Side-chain edits in a minibinder to a nucleotidyl transferase domain-containing protein

The starting design is a helical minibinder of 90 residues, modeled against a nucleotidyl transferase domain-containing protein from Gammaproteobacteria. All structures and binding outcomes here are computed, and none has been checked by experiment.

Target sequence: MILAAGEGKRLRPLTETMPKPMIPIASEPLIVHQIRWLRHAGVSEIVINLHHLGEQIENRLGRGTDLGVHITYCHEEELLDTGGAIVNALPYLLPGPFLVLNGDIWTNYPFKRLVQQTPDTTHLVLTPKPSHLESGDFYLEGNLVRRGDKNDLVFCGIGVLTENILRHAPDGIFSITKDVYFKRLSNDEITGEIYTGAWFDIGSPDQLKAVRRRYL

Starting binder sequence: MELPEFRSLDDIYALIEHFFILLEEVDDPEELEEYARRFARYLRPLFSLVNAYMKSRDPEVLEEVRRRFDELKAEYERIREEYERRRRRR

Folding the sequences together gives this model.
Amino acid sequence: MILAAGEGKRLRPLTETMPKPMIPIASEPLIVHQIRWLRHAGVSEIVINLHHLGEQIENRLGRGTDLGVHITYCHEEELLDTGGAIVNALPYLLPGPFLVLNGDIWTNYPFKRLVQQTPDTTHLVLTPKPSHLESGDFYLEGNLVRRGDKNDLVFCGIGVLTENILRHAPDGIFSITKDVYFKRLSNDEITGEIYTGAWFDIGSPDQLKAVRRRYL
Amino acid sequence: MELPEFRSLDDIYALIEHFFILLEEVDDPEELEEYARRFARYLRPLFSLVNAYMKSRDPEVLEEVRRRFDELKAEYERIREEYERRRRRR
Repeated sequence: MILAAGEGKRLRPLTETMPKPMIPIASEPLIVHQIRWLRHAGVSEIVINLHHLGEQIENRLGRGTDLGVHITYCHEEELLDTGGAIVNALPYLLPGPFLVLNGDIWTNYPFKRLVQQTPDTTHLVLTPKPSHLESGDFYLEGNLVRRGDKNDLVFCGIGVLTENILRHAPDGIFSITKDVYFKRLSNDEITGEIYTGAWFDIGSPDQLKAVRRRYL
Repeated sequence: MELPEFRSLDDIYALIEHFFILLEEVDDPEELEEYARRFARYLRPLFSLVNAYMKSRDPEVLEEVRRRFDELKAEYERIREEYERRRRRR
């Protein structure tokens, strides 16, 4: 699943006219690069949630045939957040496990390894927190994802989910990180890994500039 | 990089990329917001026509898409020239 329903508020006049996953990099939308990474990893069926200007995504991608994949779209009449979006898409994702990818990241993460040896637990890809932040989201105890007073890791927006992690999840609009992951850590249900390679949250001109300088 | 000519809908994203590359060099937040607002003013009607074309496949709508693309390209060129002029004064 690719999470593509978010609004990009940083360049608001421009992001009111195009969704963030459609920002072009090397003359192609970010989401096209993401689909190619997933296809090269062996993913052939993709679910994309839509809300803000979702017609632009559909018009560019269609059924995914030209990209060598099959795309199912989940239209959201209201923003469901990450957790609500995943639950709404479950009829197309089950049986699990399934991969979830944020629609606004650029990365060199080796998806092929994750697809070929898919964990049977909910599994998060984490990165060292930026040095300017006092705390991140998580730490690792062995391969188990934890949260305490000091967290040295942030979530990359790359995860594998199993249906059971959504047991007792809120109805409607909720965050997968805050309302599910943070509440399920004590049961040893969530594993993680550290990725230290290229990862960018495409949310600002500075992040785009960094991607273009290093990879273009 | 040479600005695109309109051959397909993908050329719209190529032109948008030229604009994002320009915005990445703009340090003044007020100047950045001005340029983004001006470009968005031309981009909105272009995407509305693209959506109409994708539904109808009417060649007359596609020709209007081409005209709106050329208007967007002209506004990008004006913004680039203004930015270069302002940068030289600094």

Two binder helices face the target. On helix 1, Tyr13, Ile16, Phe19 and Phe20 cover a nonpolar patch that includes target Leu14, Met18, Met22, Ile23 and Pro24. Binder Glu17 and Glu24 form salt bridges with target Arg212, and binder Asp10 pairs with target Arg60. Helix 2 meets target Glu16, Thr17, Glu55, Gln56 and Asn59. Each variant is compared with the parent sequence, the best binder sequence up to that point.

1. Glutamate 24 to aspartate, arginine 37 to glutamate and phenylalanine 47 to tyrosine give a variant predicted to bind worse. On helix 1, Glu24 lies against target Pro205, Leu208 and Lys209 and pairs with Arg212, whereas Asp24 reaches only Lys209. On helix 2, Glu37 rests on target Pro13 and Tyr47 stays against target Gln56. The shorter reach of aspartate is a plausible cause, though it is not isolated.

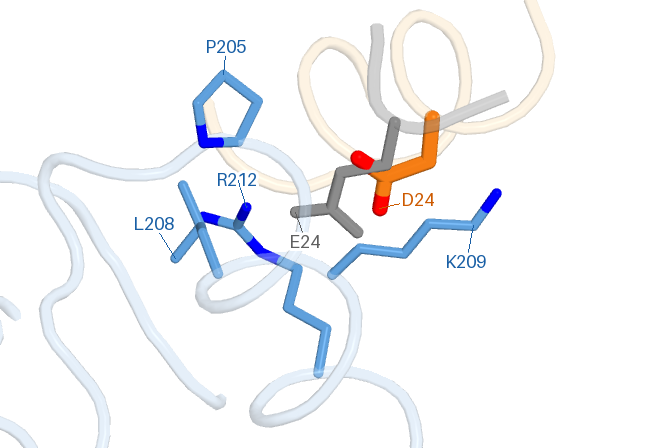
Glutamate 24 to aspartate, with the old side chain in gray, the new one in orange, and target Pro205, Leu208, Lys209 and Arg212 in blue. Here and below, any dashes link polar atoms that lie close in one sampled model; a bond that most other predictions lack is treated as absent in the text.

2. With glutamate 24 to tyrosine, glutamate 25 to tyrosine and asparagine 51 to leucine, predicted affinity falls sharply. The binder cannot be placed reliably, so its new contacts are unknown. Tyrosine cannot replace the salt bridge from Glu24 to target Arg212, nor can leucine supply the hydrogen bonds from Asn51, on helix 2, to target Glu55 and Asn59. Either loss may contribute; binder Glu25 has no lasting contact to lose.

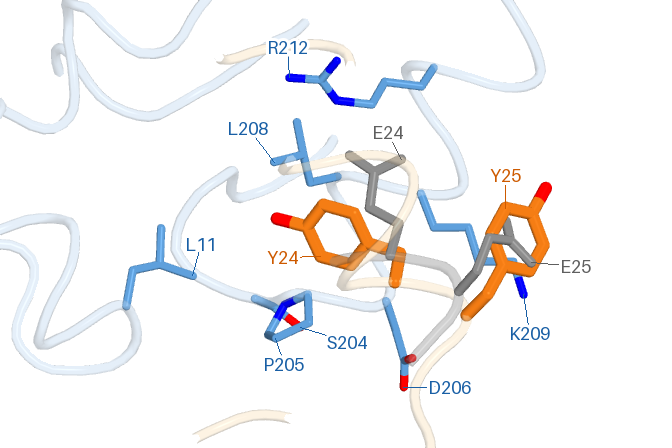
Glutamates 24 and 25 to tyrosine, with target Pro205, Leu208, Lys209 and Arg212.

3. Combining arginine 37 to lysine, leucine 43 to methionine and phenylalanine 47 to glutamate, all on helix 2, lowers predicted affinity. Lys37 loses a faint contact with target Pro13, and Met43 no longer rests on target Thr17. Glu47 still meets target Gln56, but with a charged group in place of a ring. Poorer nonpolar packing may explain the decline.

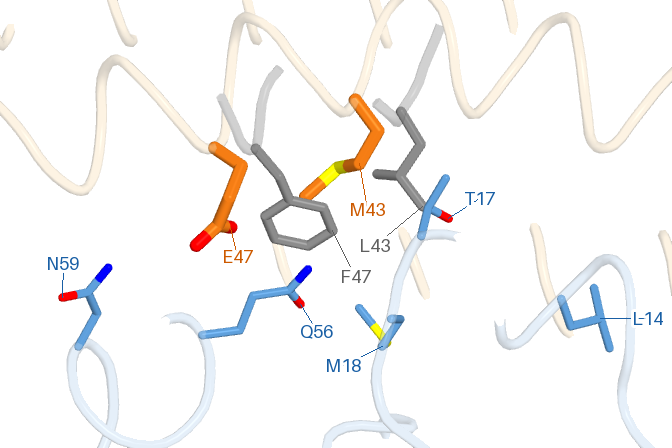
Phenylalanine 47 to glutamate and leucine 43 to methionine, with target Thr17, Met18 and Gln56.

4. After glutamate 17 to valine and leucine 23 to alanine, computed binding goes down steeply. Glu17 lies along the target loop from Pro24 to Ser27, hydrogen-bonds to the backbone of its Ala26 and Ser27, and pairs with target Arg212. Val17 touches target Pro24 and Ser27 but makes none of these polar bonds, which probably accounts for much of the loss. Ala23 gives up only marginal contacts with target Leu14 and Pro205.

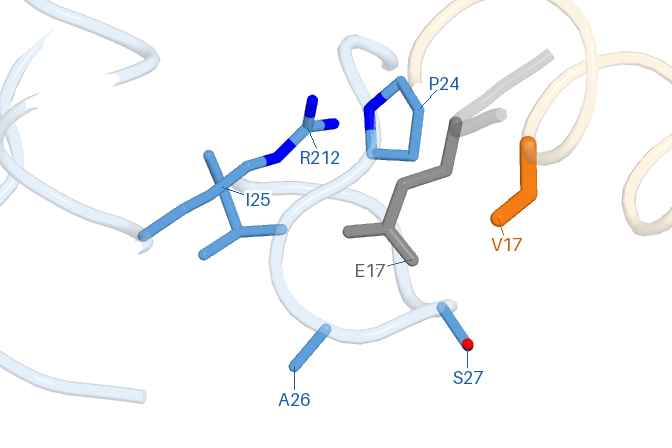
Glutamate 17 to valine, with target Pro24, Ile25, Ala26, Ser27 and Arg212.

5. Glutamate 24 to aspartate and arginine 37 to glutamate, now with asparagine 51 to leucine, give lower predicted affinity. Asp24 again reaches only target Lys209. Leu51 lies against target Glu55, Gln56 and Asn59 without the hydrogen bonds of asparagine. The resemblance to variant 1 suggests a cost from the shared edits, and the starting design remains the parent sequence.

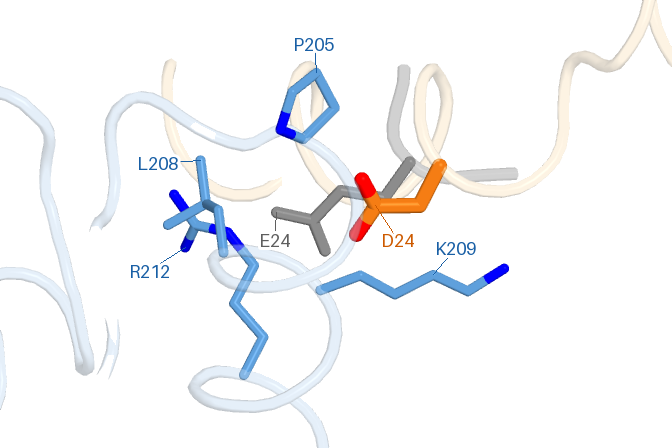
Glutamate 24 to aspartate, with target Pro205, Leu208, Lys209 and Arg212.

6. The variant with phenylalanine 20 to tryptophan and alanine 40 to valine is predicted to bind better. Trp20 keeps the contacts with target Leu14, Met18, Ile23 and Leu208, leaves Pro24, and adds Leu11 and Arg212. On helix 2, Val40 settles against target Thr17, which alanine only grazes. The larger side chains may fill the interface more completely, although their contributions cannot be separated. Both edits are carried forward.

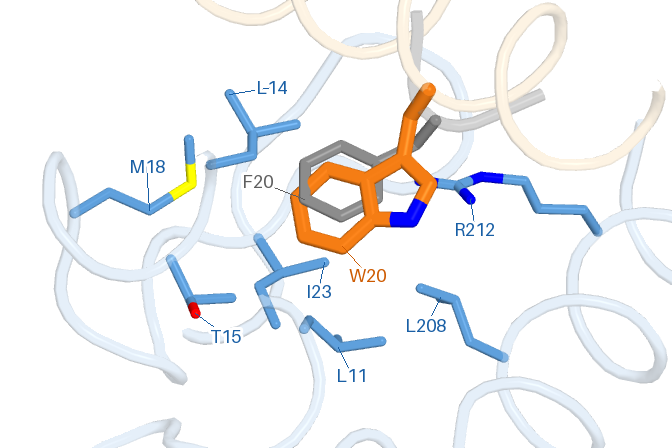
Phenylalanine 20 to tryptophan, with target Leu11, Leu14, Met18, Ile23, Leu208 and Arg212.

7. With methionine 1 to glycine, phenylalanine 19 to valine and asparagine 51 to serine, predicted affinity rises. In the parent sequence Asn51 hydrogen-bonds only to target Asn59, while Ser51 also engages target Glu55, a possible source of the gain. Val19 retains little of the contact with target Leu14, and the binder's first residue stays clear of the interface. Elsewhere, binder Glu24 gains contacts with target Leu208 and Lys209. All three edits are kept.

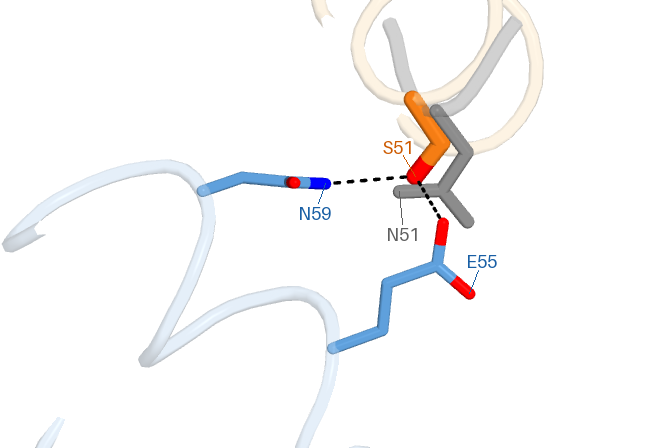
Asparagine 51 to serine, with target Glu55 and Asn59.

8. Isoleucine 16 to valine, alanine 36 to glycine and glutamate 71 to alanine are made together, and computed binding goes up. Val16 covers target Met18 and Pro24 as isoleucine does, Gly36 on helix 2 has less contact with target Pro13, and position 71 on helix 3 is outside the interface. These contacts do not explain the gain. Smaller side chains may let neighbors settle, since binder Glu17, Val19 and Trp20 gain packing against target Arg212, Leu14 and Thr15, respectively. These edits join the parent sequence.

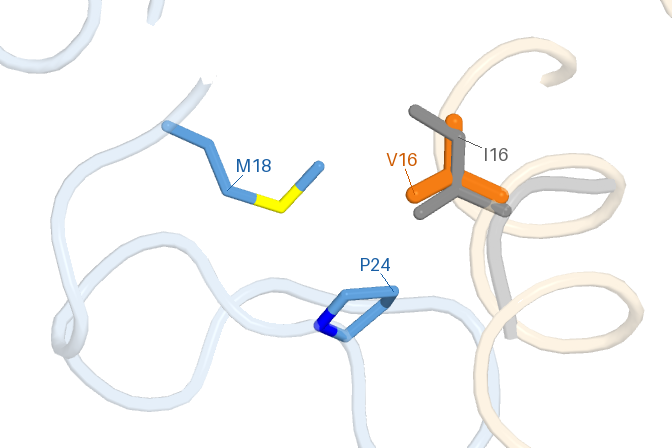
Isoleucine 16 to valine, with target Met18 and Pro24.

9. Glutamate 33 to phenylalanine and lysine 55 to histidine, both on helix 2, yield a variant predicted to bind worse. Lys55 forms a salt bridge with target Glu55, which the shorter, mostly neutral histidine scarcely reaches. Neither side chain at position 33 holds a target contact, but nearby binder Arg37 loses its salt bridge to target Glu16. The missing charge pairs are a likely explanation.

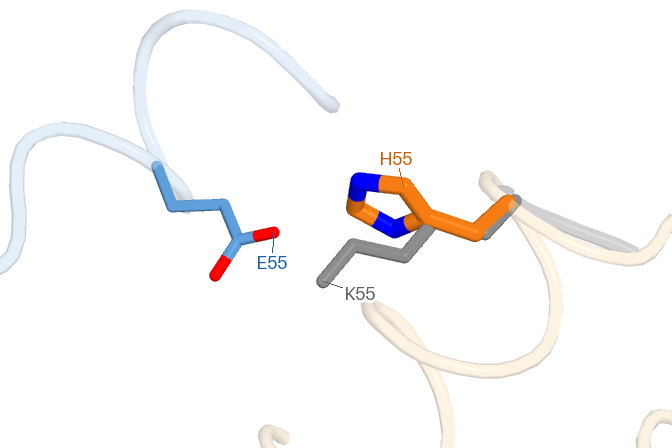
Lysine 55 to histidine, with target Glu55.

10. For tyrosine 13 to phenylalanine, glutamate 17 to methionine and tryptophan 20 to phenylalanine, predicted affinity is much lower. Phe13 preserves the contacts with target Met22, Pro29 and Arg60. Met17 follows the target loop but lacks the backbone hydrogen bonds and the salt bridge, while Phe20 loses target Leu11, Thr15 and Met18. The contacts therefore point to binder positions 17 and 20.

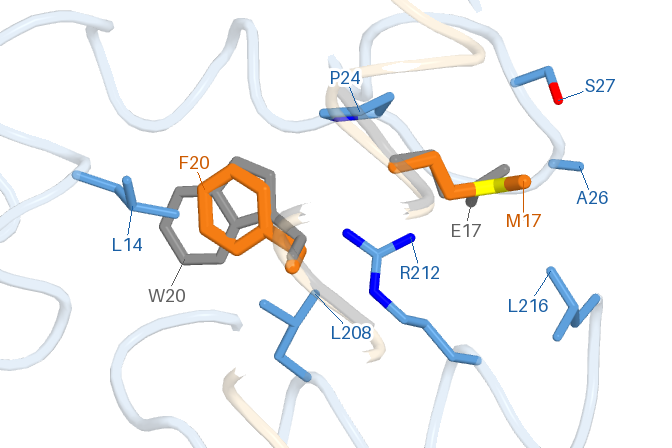
Tryptophan 20 to phenylalanine and glutamate 17 to methionine, with target Leu14, Pro24, Ala26, Ser27, Leu208 and Arg212.

11. Glutamate 17 to arginine with phenylalanine 39 to leucine is predicted to bind far worse. No dependable model of the complex emerges. Arginine would put a positive charge beside target Arg212 and could not accept the backbone hydrogen bonds that glutamate does. That seems a likelier cause than replacing Phe39, on helix 2, which only brushes target Leu14.

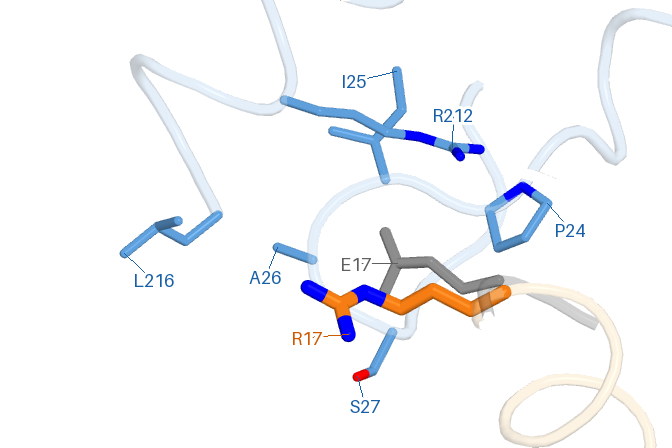
Glutamate 17 to arginine, with target Pro24, Ala26, Ser27 and Arg212.

12. When glutamate 17 to alanine is paired with leucine 43 to alanine, computed binding goes down by a large margin. Ala17 keeps only target Pro24 and loses every polar bond, the probable main cost. Ala43 still meets target Thr17, although binder Arg37 loses its pairing with target Glu16 and binder Val40 its packing against target Leu14.

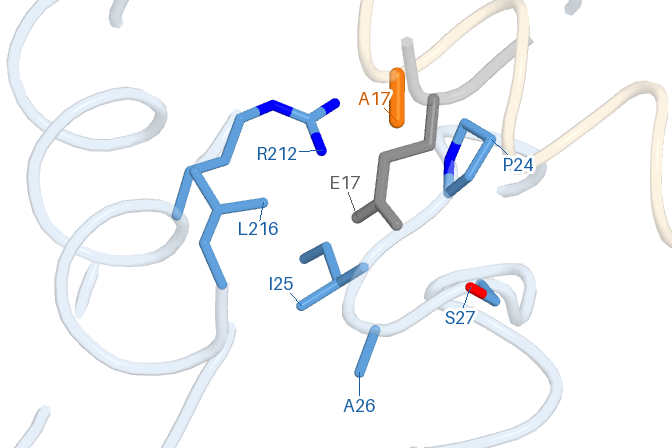
Glutamate 17 to alanine, with target Pro24, Ala26, Ser27 and Arg212.

13. With tryptophan 20 to aspartate and valine 40 to glutamine, predicted affinity falls greatly. Asp20 forms salt bridges with target Arg12 and Arg212 but abandons most of the nonpolar patch. Gln40 hydrogen-bonds to the backbone of target Pro13 and loses target Leu14. The new polar bonds apparently cannot compensate for the lost hydrophobic burial.

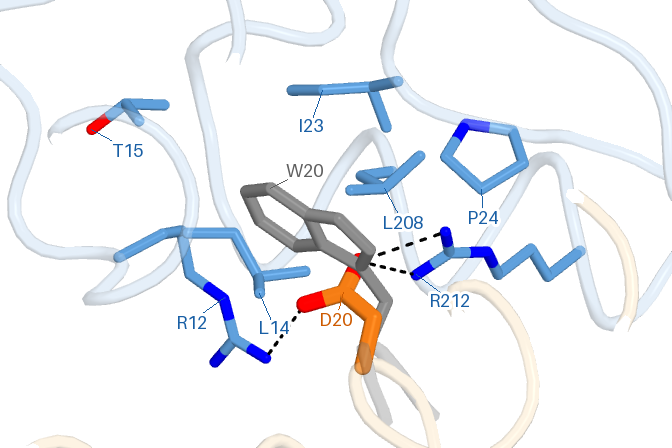
Tryptophan 20 to aspartate, with target Arg12, Leu14, Ile23, Leu208 and Arg212.

14. The variant carrying tyrosine 13 to glutamine and glutamate 24 to aspartate is predicted to bind much worse. Gln13 retains target Pro29 but loses Met22 and Arg60, and binder Asp10 no longer pairs with that arginine. Asp24 keeps the salt bridge to target Arg212 this time, yet again misses target Leu208. Reduced packing at both positions may be responsible.

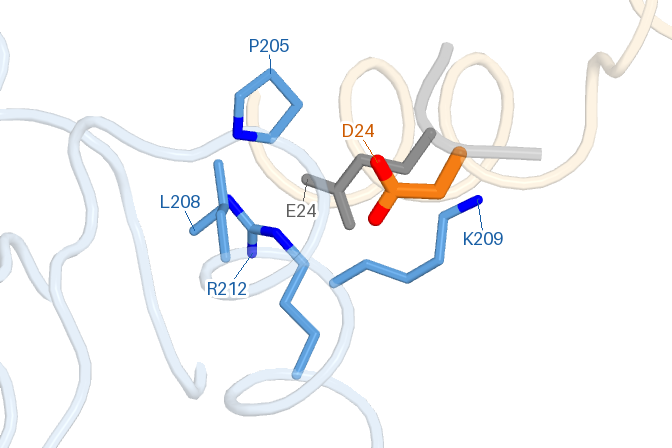
Glutamate 24 to aspartate, with target Pro205, Leu208, Lys209 and Arg212.

15. Glutamate 17 to aspartate, glutamate 33 to aspartate and leucine 43 to isoleucine leave predicted affinity far lower. Asp17 keeps the bonds to target Arg212 and the Ser27 backbone, but loses target Ile25 and Ala26, including the latter's backbone hydrogen bond. Ile43 still rests on target Thr17, and position 33 remains unengaged. This suggests that position 17 needs the length of glutamate as well as its charge.

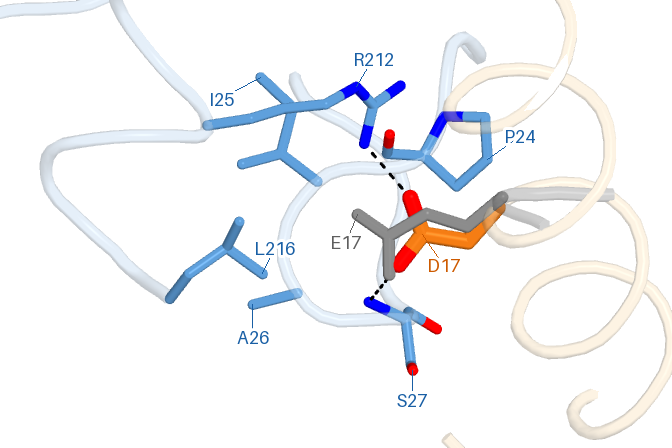
Glutamate 17 to aspartate, with target Ile25, Ala26, Ser27 and Arg212.

16. After alanine 14 to isoleucine and arginine 37 to glycine, computed binding goes down. On helix 1, Ile14 only skims target Ser27, as alanine does. Gly37 loses the salt bridge to target Glu16 and most of the contact with target Pro13, and binder Val40 parts from target Leu14. Removal of the arginine is the likelier cause.

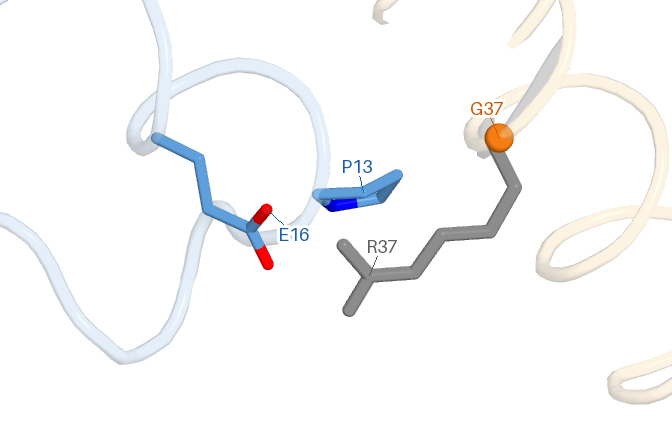
Arginine 37 to glycine, with target Pro13 and Glu16.

17. Tyrosine 13 to tryptophan, glutamate 17 to histidine and leucine 43 to aspartate produce a variant predicted to bind far worse. Its placement is too uncertain to assign contacts. Histidine lacks the negative charge that pairs with target Arg212, aspartate removes nonpolar surface beside target Thr17, and tryptophan may crowd the tyrosine's site. Any of these could contribute.

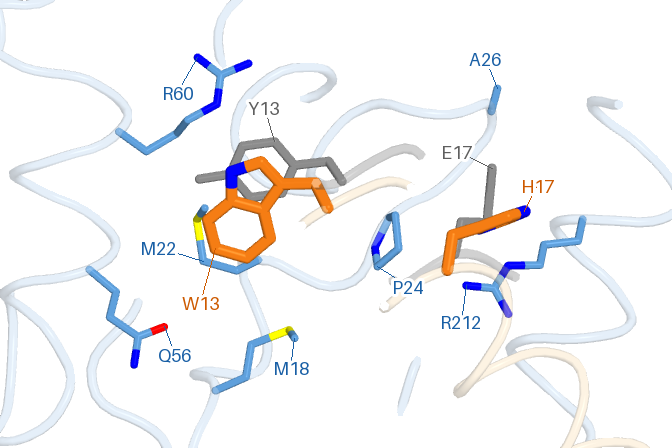
Glutamate 17 to histidine and tyrosine 13 to tryptophan, with target Met22, Pro24, Ala26, Arg60 and Arg212.

Variant 8 is the best design overall, with a confidently modeled interface and much higher predicted affinity than the start. It carries methionine 1 to glycine, isoleucine 16 to valine, phenylalanine 19 to valine, phenylalanine 20 to tryptophan, alanine 36 to glycine, alanine 40 to valine, asparagine 51 to serine and glutamate 71 to alanine.

Final binder sequence: GELPEFRSLDDIYALVEHVWILLEEVDDPEELEEYGRRFVRYLRPLFSLVSAYMKSRDPEVLEEVRRRFDALKAEYERIREEYERRRRRR

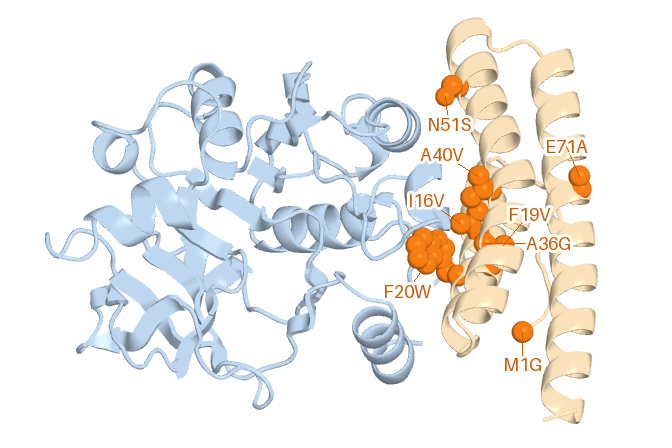
The final complex, with the target in pale blue, the binder in pale orange and side chains that differ from the start as orange spheres.

Because every variant combines edits, preferences at single positions are inferences. The predictions favor an interface carried by binder helix 1, with glutamate at 17 to link the backbone of target Ala26 and Ser27 with target Arg212. Every variant replacing it is predicted to bind far worse. They also favor tryptophan at 20 across the nonpolar patch around target Leu14, Met18, Ile23 and Leu208, an aromatic ring such as tyrosine at 13 against target Met22 and Pro29, and glutamate at 24 to reach target Leu208, Lys209 and Arg212. Valine suffices at binder positions 16 and 19.

On helix 2, the predictions favor valine at 40 and leucine at 43 against target Thr17, a small hydrogen-bonding side chain at 51 beside target Glu55 and Asn59, and positive charges at 37 and 55 opposite target Glu16 and Glu55. They disfavor shortening or neutralizing binder Glu17 or Glu24, reversing the charge at 17, removing those positive charges, and putting polar side chains where binder Tyr13, Trp20 and Val40 cover nonpolar target surface.